# Side-chain chemistry at an antibody interface with RibT

The site considered here on RibT, a protein from Lactobacillaceae, posed a problem of mixed chemistry. Acidic and basic side chains lay among hydrophobic groups and exposed backbone, so a binder had to compensate for the water it displaced from each polar group. All structures and changes in binding were computed, not measured.

Target sequence: MLVKYRDDYEKTTMGLLSFLPDFHNMKHLKAEMDWYTDGSGRQMYLWRNNHNQFTGVVGFELEDQFVLIRLLVLSPQERNDSTRKAILDAVAELFPEKRVMGTIATTPMIMRWRNIDGH

Starting antibody Fv: VH: QVQLVQSGAEVKKPGASVKVSCKASGYTFIKYAINWMRQAPGQGLEWMGWINGRLDDRTYADKFQGRVTFTLDTSISTAYMELSRLRSDDTAVYYCARTSRTKIGPYLKYWGQGTLVTVSS VL: DVVMTQSPLSLPVTLGQPASISCRSSQSLLKSKGITLLHWYLQKPGQSPQLLIYLVSNRASGVPDRFSGSGSGTDFTLKISRVEAEDVGVYYCMQSTYKPKTFGQGTKLEIK

Modelled complex:
């Protein structure tokens, strides 16, 4: 399930984001965290698995007609298409009036997600 | 099956407020947005906005901003539209409709039966 | 606001004959991702609108295959290959690509 970021999740969120090479640098990691909390329609949610563990982070920007997925990071054990589908399905349920779309970097993942179940 | 059942017709005087209900069944209420439209007698359809139960999120068309309020009561799976400072040109049939989704995008499949609101002095 | 203009506004048709309704938008509904949120509704006399076509060309469940939608950019068309008595009503196009969502003014289909 998706859980909206709160400041008491900061350490957990930073730990998950550090699976990305760009965030091995603490300065870059802190800057990324600050960008999402700047209050301009940018949001982070944590993914909580069936064992009540936070194993992923999804970061996105809200527009009037779409949700722009900027990052989706998973712990190694949950790095699979089934978990990505569950997270993106849950994001779509949060914003039923918006399209889920990707950046240049995340578009391949979004296109794969749209093609699961055919069409 | 998905159903949206709206409250009965209302007659109001100018300057009053009206609150129309839309009771949903046949689906998980908070997973989908409720849109509100209206149709003046002999006229076309006009979109008023939507409300999303998951995030307590809502959007109003600019024309209605400041006069309309959308709310939900999730315990009874019911959406509400309240329109204040009524004028005679607010006389219309008011509709609720649930957003349906594909991964391609949203659309409106399921509509309530409509609620006639008449504003006359 | 995006203005949706339907043509014709009144459409008398002989039973069994084809019908065609045009819908034009004041702005292109083609986004960079190729997704166009253009839909068609039928409002039968005394009823709420019912969805016929969603996302330009997809028939809603239970809609006969004599209904079809097409178009892109600013120009969209609903076709009925053979009009039946149950098709009487007002047809609306609606776009939800841009806020606010907007409807065409309607096309009243009648049997002559």
């Amino acid at each position: 399930m998706l859980v909206k970021y709160r400041d008491d999740y900061e350490k957990t969120t930073m730990g998950l984001l550090s699976f990305l090479p760009d965030f091995h640098n603490m300065k870059h990691l802190k800057a990324e965290m600050d960008w999402y909390t700047d209050g301009s329609g940018r949001q982070m949610y944590l993914w909580r698995n069936n064992h009540n563990q936070f194993t992923g982070v999804v970061g996105f920007e809200l527009e009037d007609q779409f949700v722009l997925i900027r990052l989706l990071v998973l712990s190694p054990q949950e790095r699979n298409d089934s978990t990505r589908k569950a997270i993106l399905d849950a994001v779509a349920e949060l914003f039923p009036e918006k399209r889920v779309m990707g950046t240049i970097a995340t578009t391949p993942m979004i296109m794969r997600w749209r093609n699961i179940d055919g069409h | 099956q998905v159903q949206l059942v709206q409250s009965g017709a209302e007659v109001k005087k100018p300057g009053a407020s009206v609150k129309v209900s839309c009771k949903a069944s046949g689906y998980t209420f908070i997973k989908y947005a409720i849109n509100w439209m209206r149709q003046a007698p002999g006229q076309g359809l006009e979109w008023m906005g939507w409300i999303n139960g998951r995030l307590d999120d809502r959007t109003y068309a600019d024309k209605f901003q400041g006069r309309v309020t959308f709310t939900l009561d999730t315990s009874i799976s019911t959406a509400y539209m309240e329109l204040s400072r009524l004028r005679s040109d607010d006389t219309a049939v008011y509709y609720c409709a649930r957003t349906s989704r594909t991964k391609i995008g949203p659309y409106l499949k399921y509509w309530g039966q409509g609620t006639l609101v008449t504003v006359s002095s | 606001d995006v203005v949706m203009t339907q043509s014709p506004l009144s459409l008398p048709v002989t039973l069994g004959q084809p019908a065609s309704i045009s819908c034009r938008s004041s702005q292109s509904l083609l986004k960079s991702k190729g997704i166009t949120l253009l839909h068609w509704y039928l409002q039968k006399p005394g009823q709420s609108p019912q969805l016929l076509i969603y996302l330009v060309s997809n028939r809603a469940s239970g809609v006969p295959d004599r209904f079809s939608g097409s178009g892109s950019g600013t120009d969209f068309t609903l076709k009925i290959s053979r009009v039946e008595a149950e098709d009487v009503g007002v047809y609306y196009c609606m776009q939800s690509t841009y806020k606010p969502k907007t409807f065409g003014q309607g096309t009243k289909l009648e049997i002559k």

Numbering is sequential along each chain. HC and LC mark the antibody's heavy and light chains, and unprefixed residues belong to RibT. Each variant was compared with the baseline, the best design up to that point.

## 1. HC Lys103→Arg

In CDR-H3, HC Lys103 lay against Trp113 and Arg114, hydrogen-bonded to the Trp113 backbone and paired with Asp117, close to the like-charged Lys85. With arginine, the predicted interaction was strengthened, and this variant became the baseline. Arginine exchanged the Asp117 salt bridge for one with Asp89, added packing against Lys85 and bonded to the Ile116 backbone. Its longer reach and additional hydrogen-bond donors probably helped.

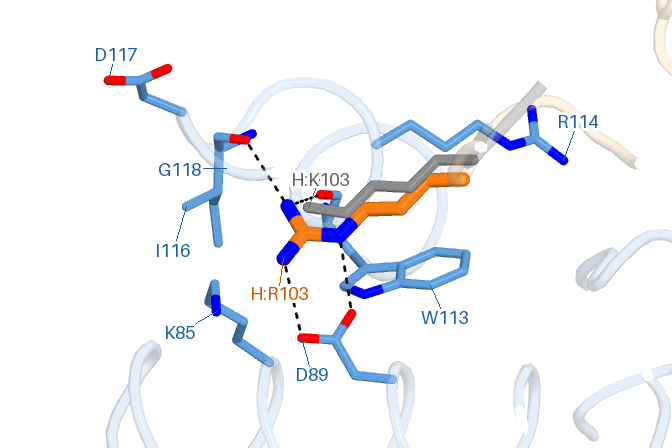
HC Lys103→Arg (old side chain gray, new orange), with RibT Lys85, Asp89, Trp113 and Asp117 in blue. Throughout, dashed lines are the polar contacts of just the one model drawn; the text follows the consensus of the predictions, so the two can differ.

## 2. HC Arg54→Leu

HC Arg54, in CDR-H2, formed a salt bridge with Glu93 and rested on Leu94. The leucine variant was dropped, being predicted to bind far worse. No reliable complex emerged, but leucine's inability to pair with glutamate was a plausible cause.

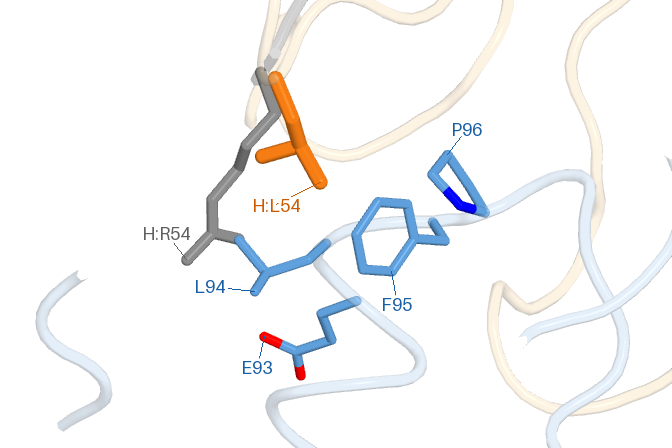
HC Arg54→Leu, superimposed on the earlier pose near Glu93 and Leu94.

## 3. HC Arg103→Trp

HC Arg103 linked Asp89 to the backbone of Trp113 and Ile116. Tryptophan appeared highly unfavorable to modelled binding. Its placement was uncertain, although a rigid, neutral ring presumably could not reproduce this polar network.

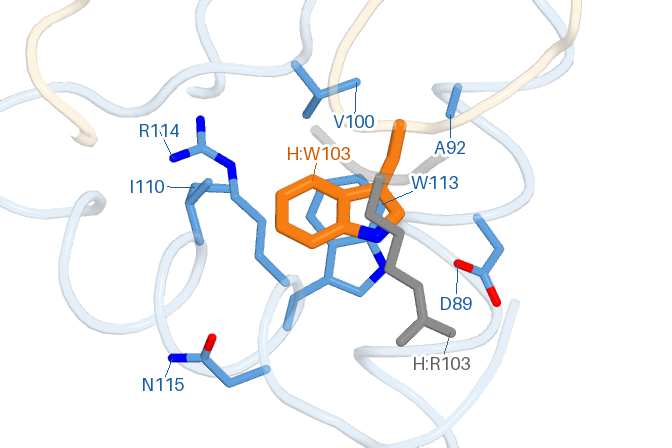
HC Arg103→Trp, superimposed on the earlier pose near Asp89, Trp113 and Arg114.

## 4. HC Asn35→Gly

HC Asn35, in CDR-H1, hydrogen-bonded to Glu97 in a target loop. With glycine, the complex was expected to form far less readily. No dependable structure was obtained; removing the amide may have left the carboxylate short of a partner.

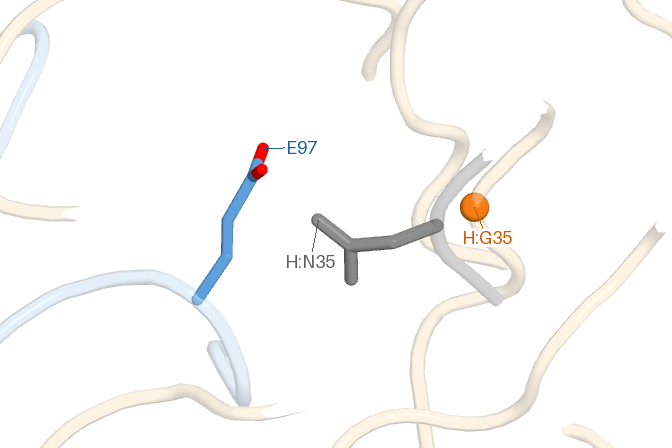
HC Asn35→Gly beside Glu97.

## 5. HC Thr99→Leu/HC Arg103→Lys

HC Thr99 touched and hydrogen-bonded to Glu97, while HC Arg103 engaged Asp89 and Trp113. The pair of mutations marked a large predicted regression from the baseline. Contacts could not be assigned with confidence. Loss of the hydroxyl, the guanidinium or both may have been responsible.

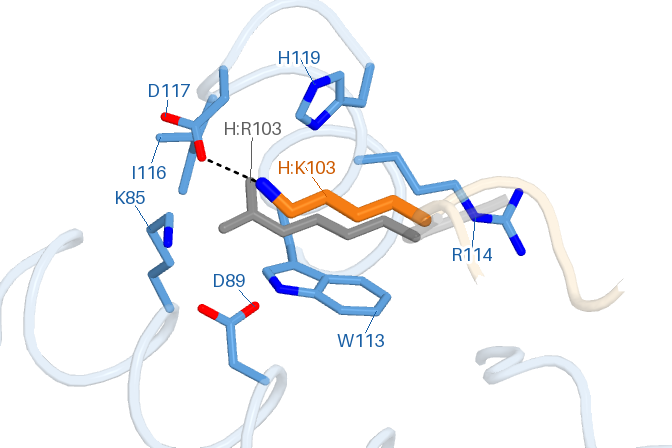
HC Arg103→Lys near Lys85, Asp89 and Trp113.

## 6. HC Thr102→Ala

HC Thr102 had no persistent contact with RibT. In the alanine variant, the computed interaction was greatly weakened, and the binding geometry was unresolved. Contacts did not explain this, though threonine may have supported the shape of CDR-H3.

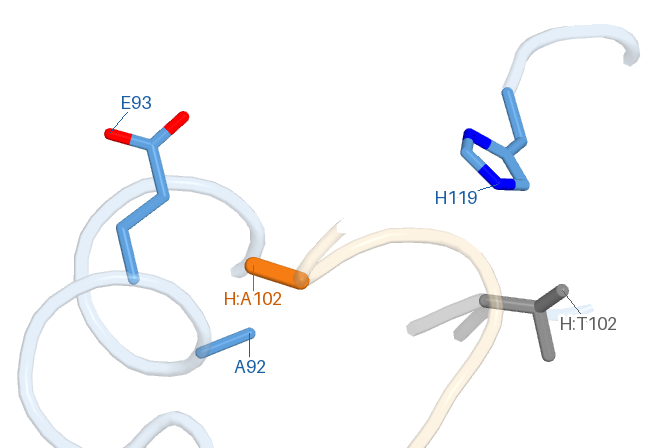
HC Thr102→Ala, superimposed on the earlier pose near Ala92, Glu93 and His119.

## 7. LC Lys31→Glu

LC Lys31, in CDR-L1, only grazed Arg99 on a target strand. The glutamate variant was predicted to bind better and was kept as the baseline. A salt bridge to Arg99 appeared, suggesting that charge reversal had turned a repulsion into an attraction.

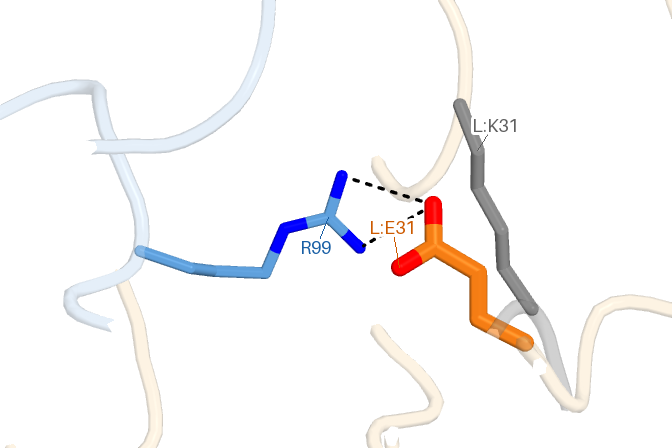
LC Lys31→Glu beside Arg99.

## 8. HC Arg54→Val

In this baseline, HC Arg54 made only a packing contact with Leu94. Valine seemed unfavorable to predicted binding. It preserved that contact, so the cause was not evident, although longer-range attraction to Glu93 may have been lost.

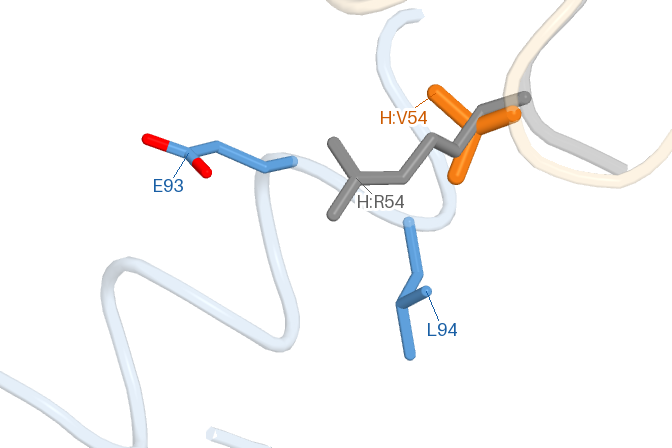
HC Arg54→Val beside Glu93 and Leu94.

## 9. HC Arg101→Val/HC Arg103→Lys

HC Arg101 touched Ala92 and hydrogen-bonded to the backbone of Phe95, Pro96 and Lys98; HC Arg103 still joined Asp89 and Trp113. After both mutations, the complex was predicted to form much less readily, and no trustworthy arrangement was found. Valine's side chain cannot donate hydrogen bonds, which probably mattered, but its effect was not isolated.

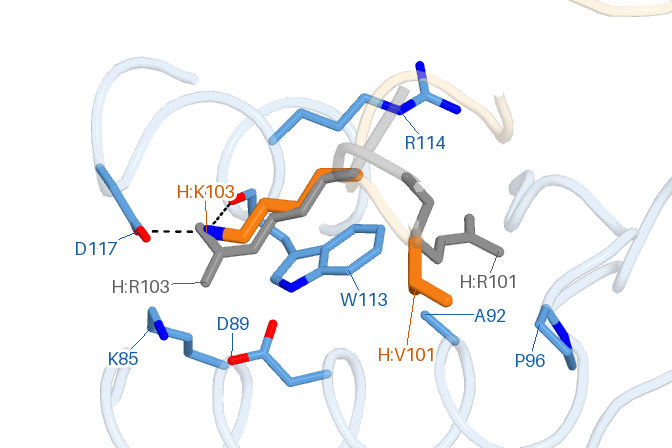
HC Arg101→Val/HC Arg103→Lys near Asp89, Ala92, Pro96 and Trp113.

## 10. HC Arg54→Leu/HC Ile104→Asp

HC Arg54 rested on Leu94, and HC Ile104 brushed Arg99 and Arg114. This combination fell far below the baseline in computed binding. Leucine contacted Glu93 and Leu94, while aspartate gained no salt bridge with either arginine. HC Arg101 lost its backbone hydrogen bonds and instead lay against Glu93 and Pro96, an indirect disturbance that may explain the decline.

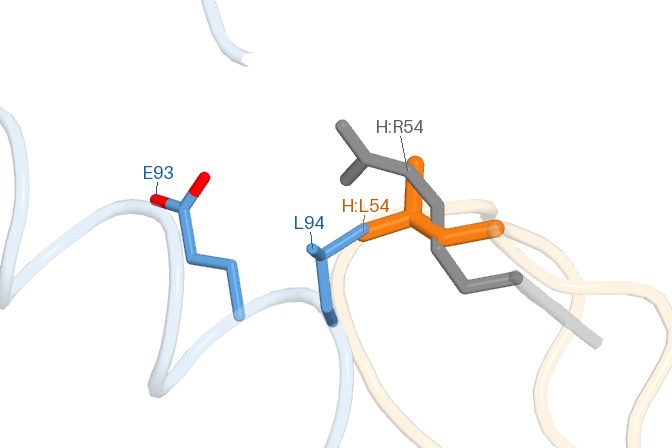
HC Arg54→Leu beside Glu93 and Leu94.

## 11. HC Arg103→Lys

HC Arg103 paired with Asp89, bonded to the Trp113 backbone and lay against Lys85, Trp113 and Arg114. With lysine alone, the modelled interaction was weakened. Lysine touched Trp113, Arg114 and His119 and bonded to the Ile116 backbone. As in the starting design, it lacked the Asp89 bridge, a likely source of arginine's advantage.

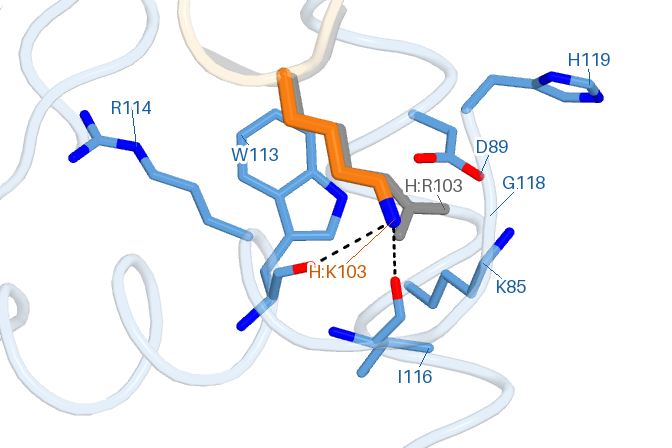
HC Arg103→Lys near Asp89, Trp113, Ile116 and His119.

## 12. LC Glu31→Tyr

LC Glu31 formed a salt bridge with Arg99. The tyrosine variant was discarded, with far poorer predicted binding. It packed against Arg99 and made a backbone hydrogen bond to it, while LC Lys99 gained contacts with Asp64 and Gln65. These apparently could not offset the missing charge pair and the loss of heavy-chain contacts involving Lys85, Leu94 and Phe95.

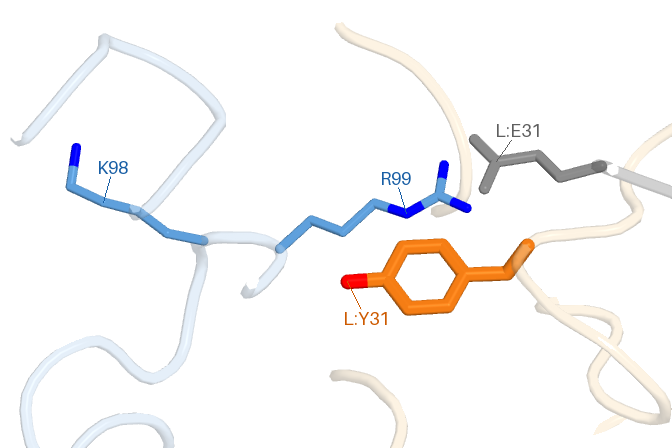
LC Glu31→Tyr near Lys98 and Arg99, with the earlier binder superimposed on the new pose.

## 13. HC Ile104→Val/LC Thr97→Tyr

HC Ile104 lightly touched Arg99 and Arg114, and LC Thr97, in CDR-L3, made a backbone hydrogen bond to Arg99. Together, the mutations appeared unfavorable to computed binding. Valine's contacts stayed marginal, while tyrosine lay against Arg99 and its backbone bond moved to Gln65. These changes did not clearly explain the loss or implicate either mutation alone.

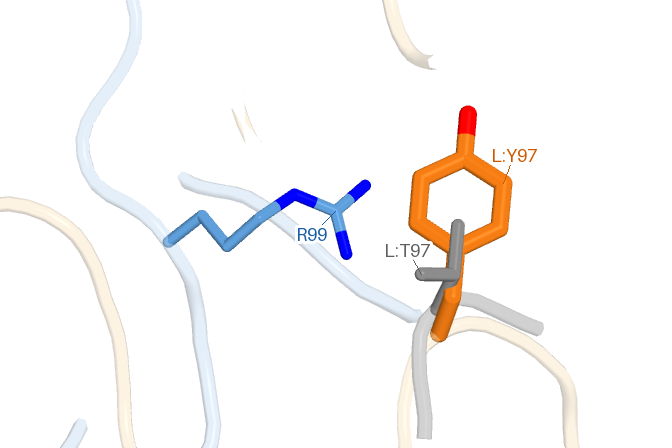
LC Thr97→Tyr beside Arg99.

## 14. HC Tyr32→His/LC Lys33→Asp

HC Tyr32 had no stable target contact, and LC Lys33 leaned on Met101. With both replaced, the complex was expected to form more readily, and the pair was retained. Histidine just reached Pro96, while aspartate kept the Met101 contact and formed salt bridges with Arg99 and Arg114. HC Ile104 gained a backbone bond to Arg99 as LC Thr97 lost its own, and LC Ile35 left Met101. Charge complementarity was a plausible explanation, although neither mutation was tested alone.

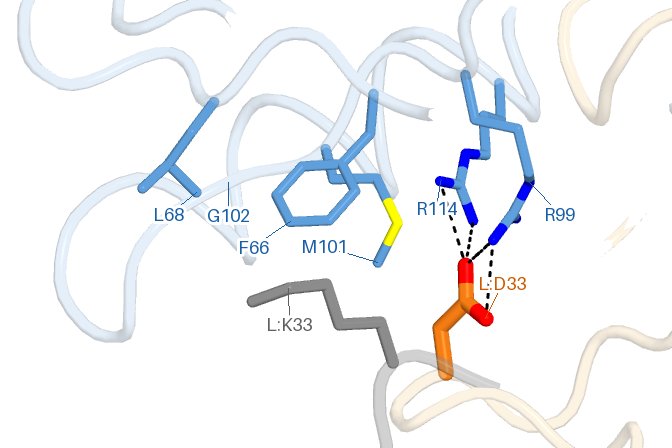
LC Lys33→Asp near Arg99, Met101 and Arg114.

## The resulting design and the preferences of the site

Variant 14 ranked highest, with far better predicted binding than the start. It carried HC Tyr32→His/HC Lys103→Arg/LC Lys31→Glu/LC Lys33→Asp.

Final sequence: VH: QVQLVQSGAEVKKPGASVKVSCKASGYTFIKHAINWMRQAPGQGLEWMGWINGRLDDRTYADKFQGRVTFTLDTSISTAYMELSRLRSDDTAVYYCARTSRTRIGPYLKYWGQGTLVTVSS VL: DVVMTQSPLSLPVTLGQPASISCRSSQSLLESDGITLLHWYLQKPGQSPQLLIYLVSNRASGVPDRFSGSGSGTDFTLKISRVEAEDVGVYYCMQSTYKPKTFGQGTKLEIK

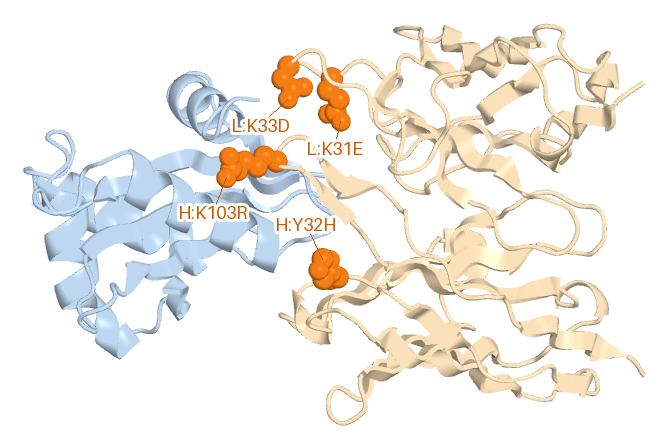
The final complex, with RibT pale blue, the antibody pale orange and side chains differing from the start as orange spheres.

The predictions favored matching charge locally. On the heavy chain, this meant HC Arg103 between Asp89 and Asp117, and HC Arg54 near Glu93. On the light chain, it meant acidic residues facing the target's arginines: LC Glu31 at Arg99 and, tested only alongside HC His32, LC Asp33 at Arg99 and Arg114.

The models also favored hydrogen-bond donors around the Phe95–Lys98 loop, with HC Asn35 and HC Thr99 serving Glu97 and HC Arg101 holding the backbone, although the latter two were changed only in double mutants. HC Thr102 was worth preserving despite lacking steady contact. The predictions argued against trading these polar side chains for glycine or for aliphatic or aromatic ones, even where packing against RibT survived.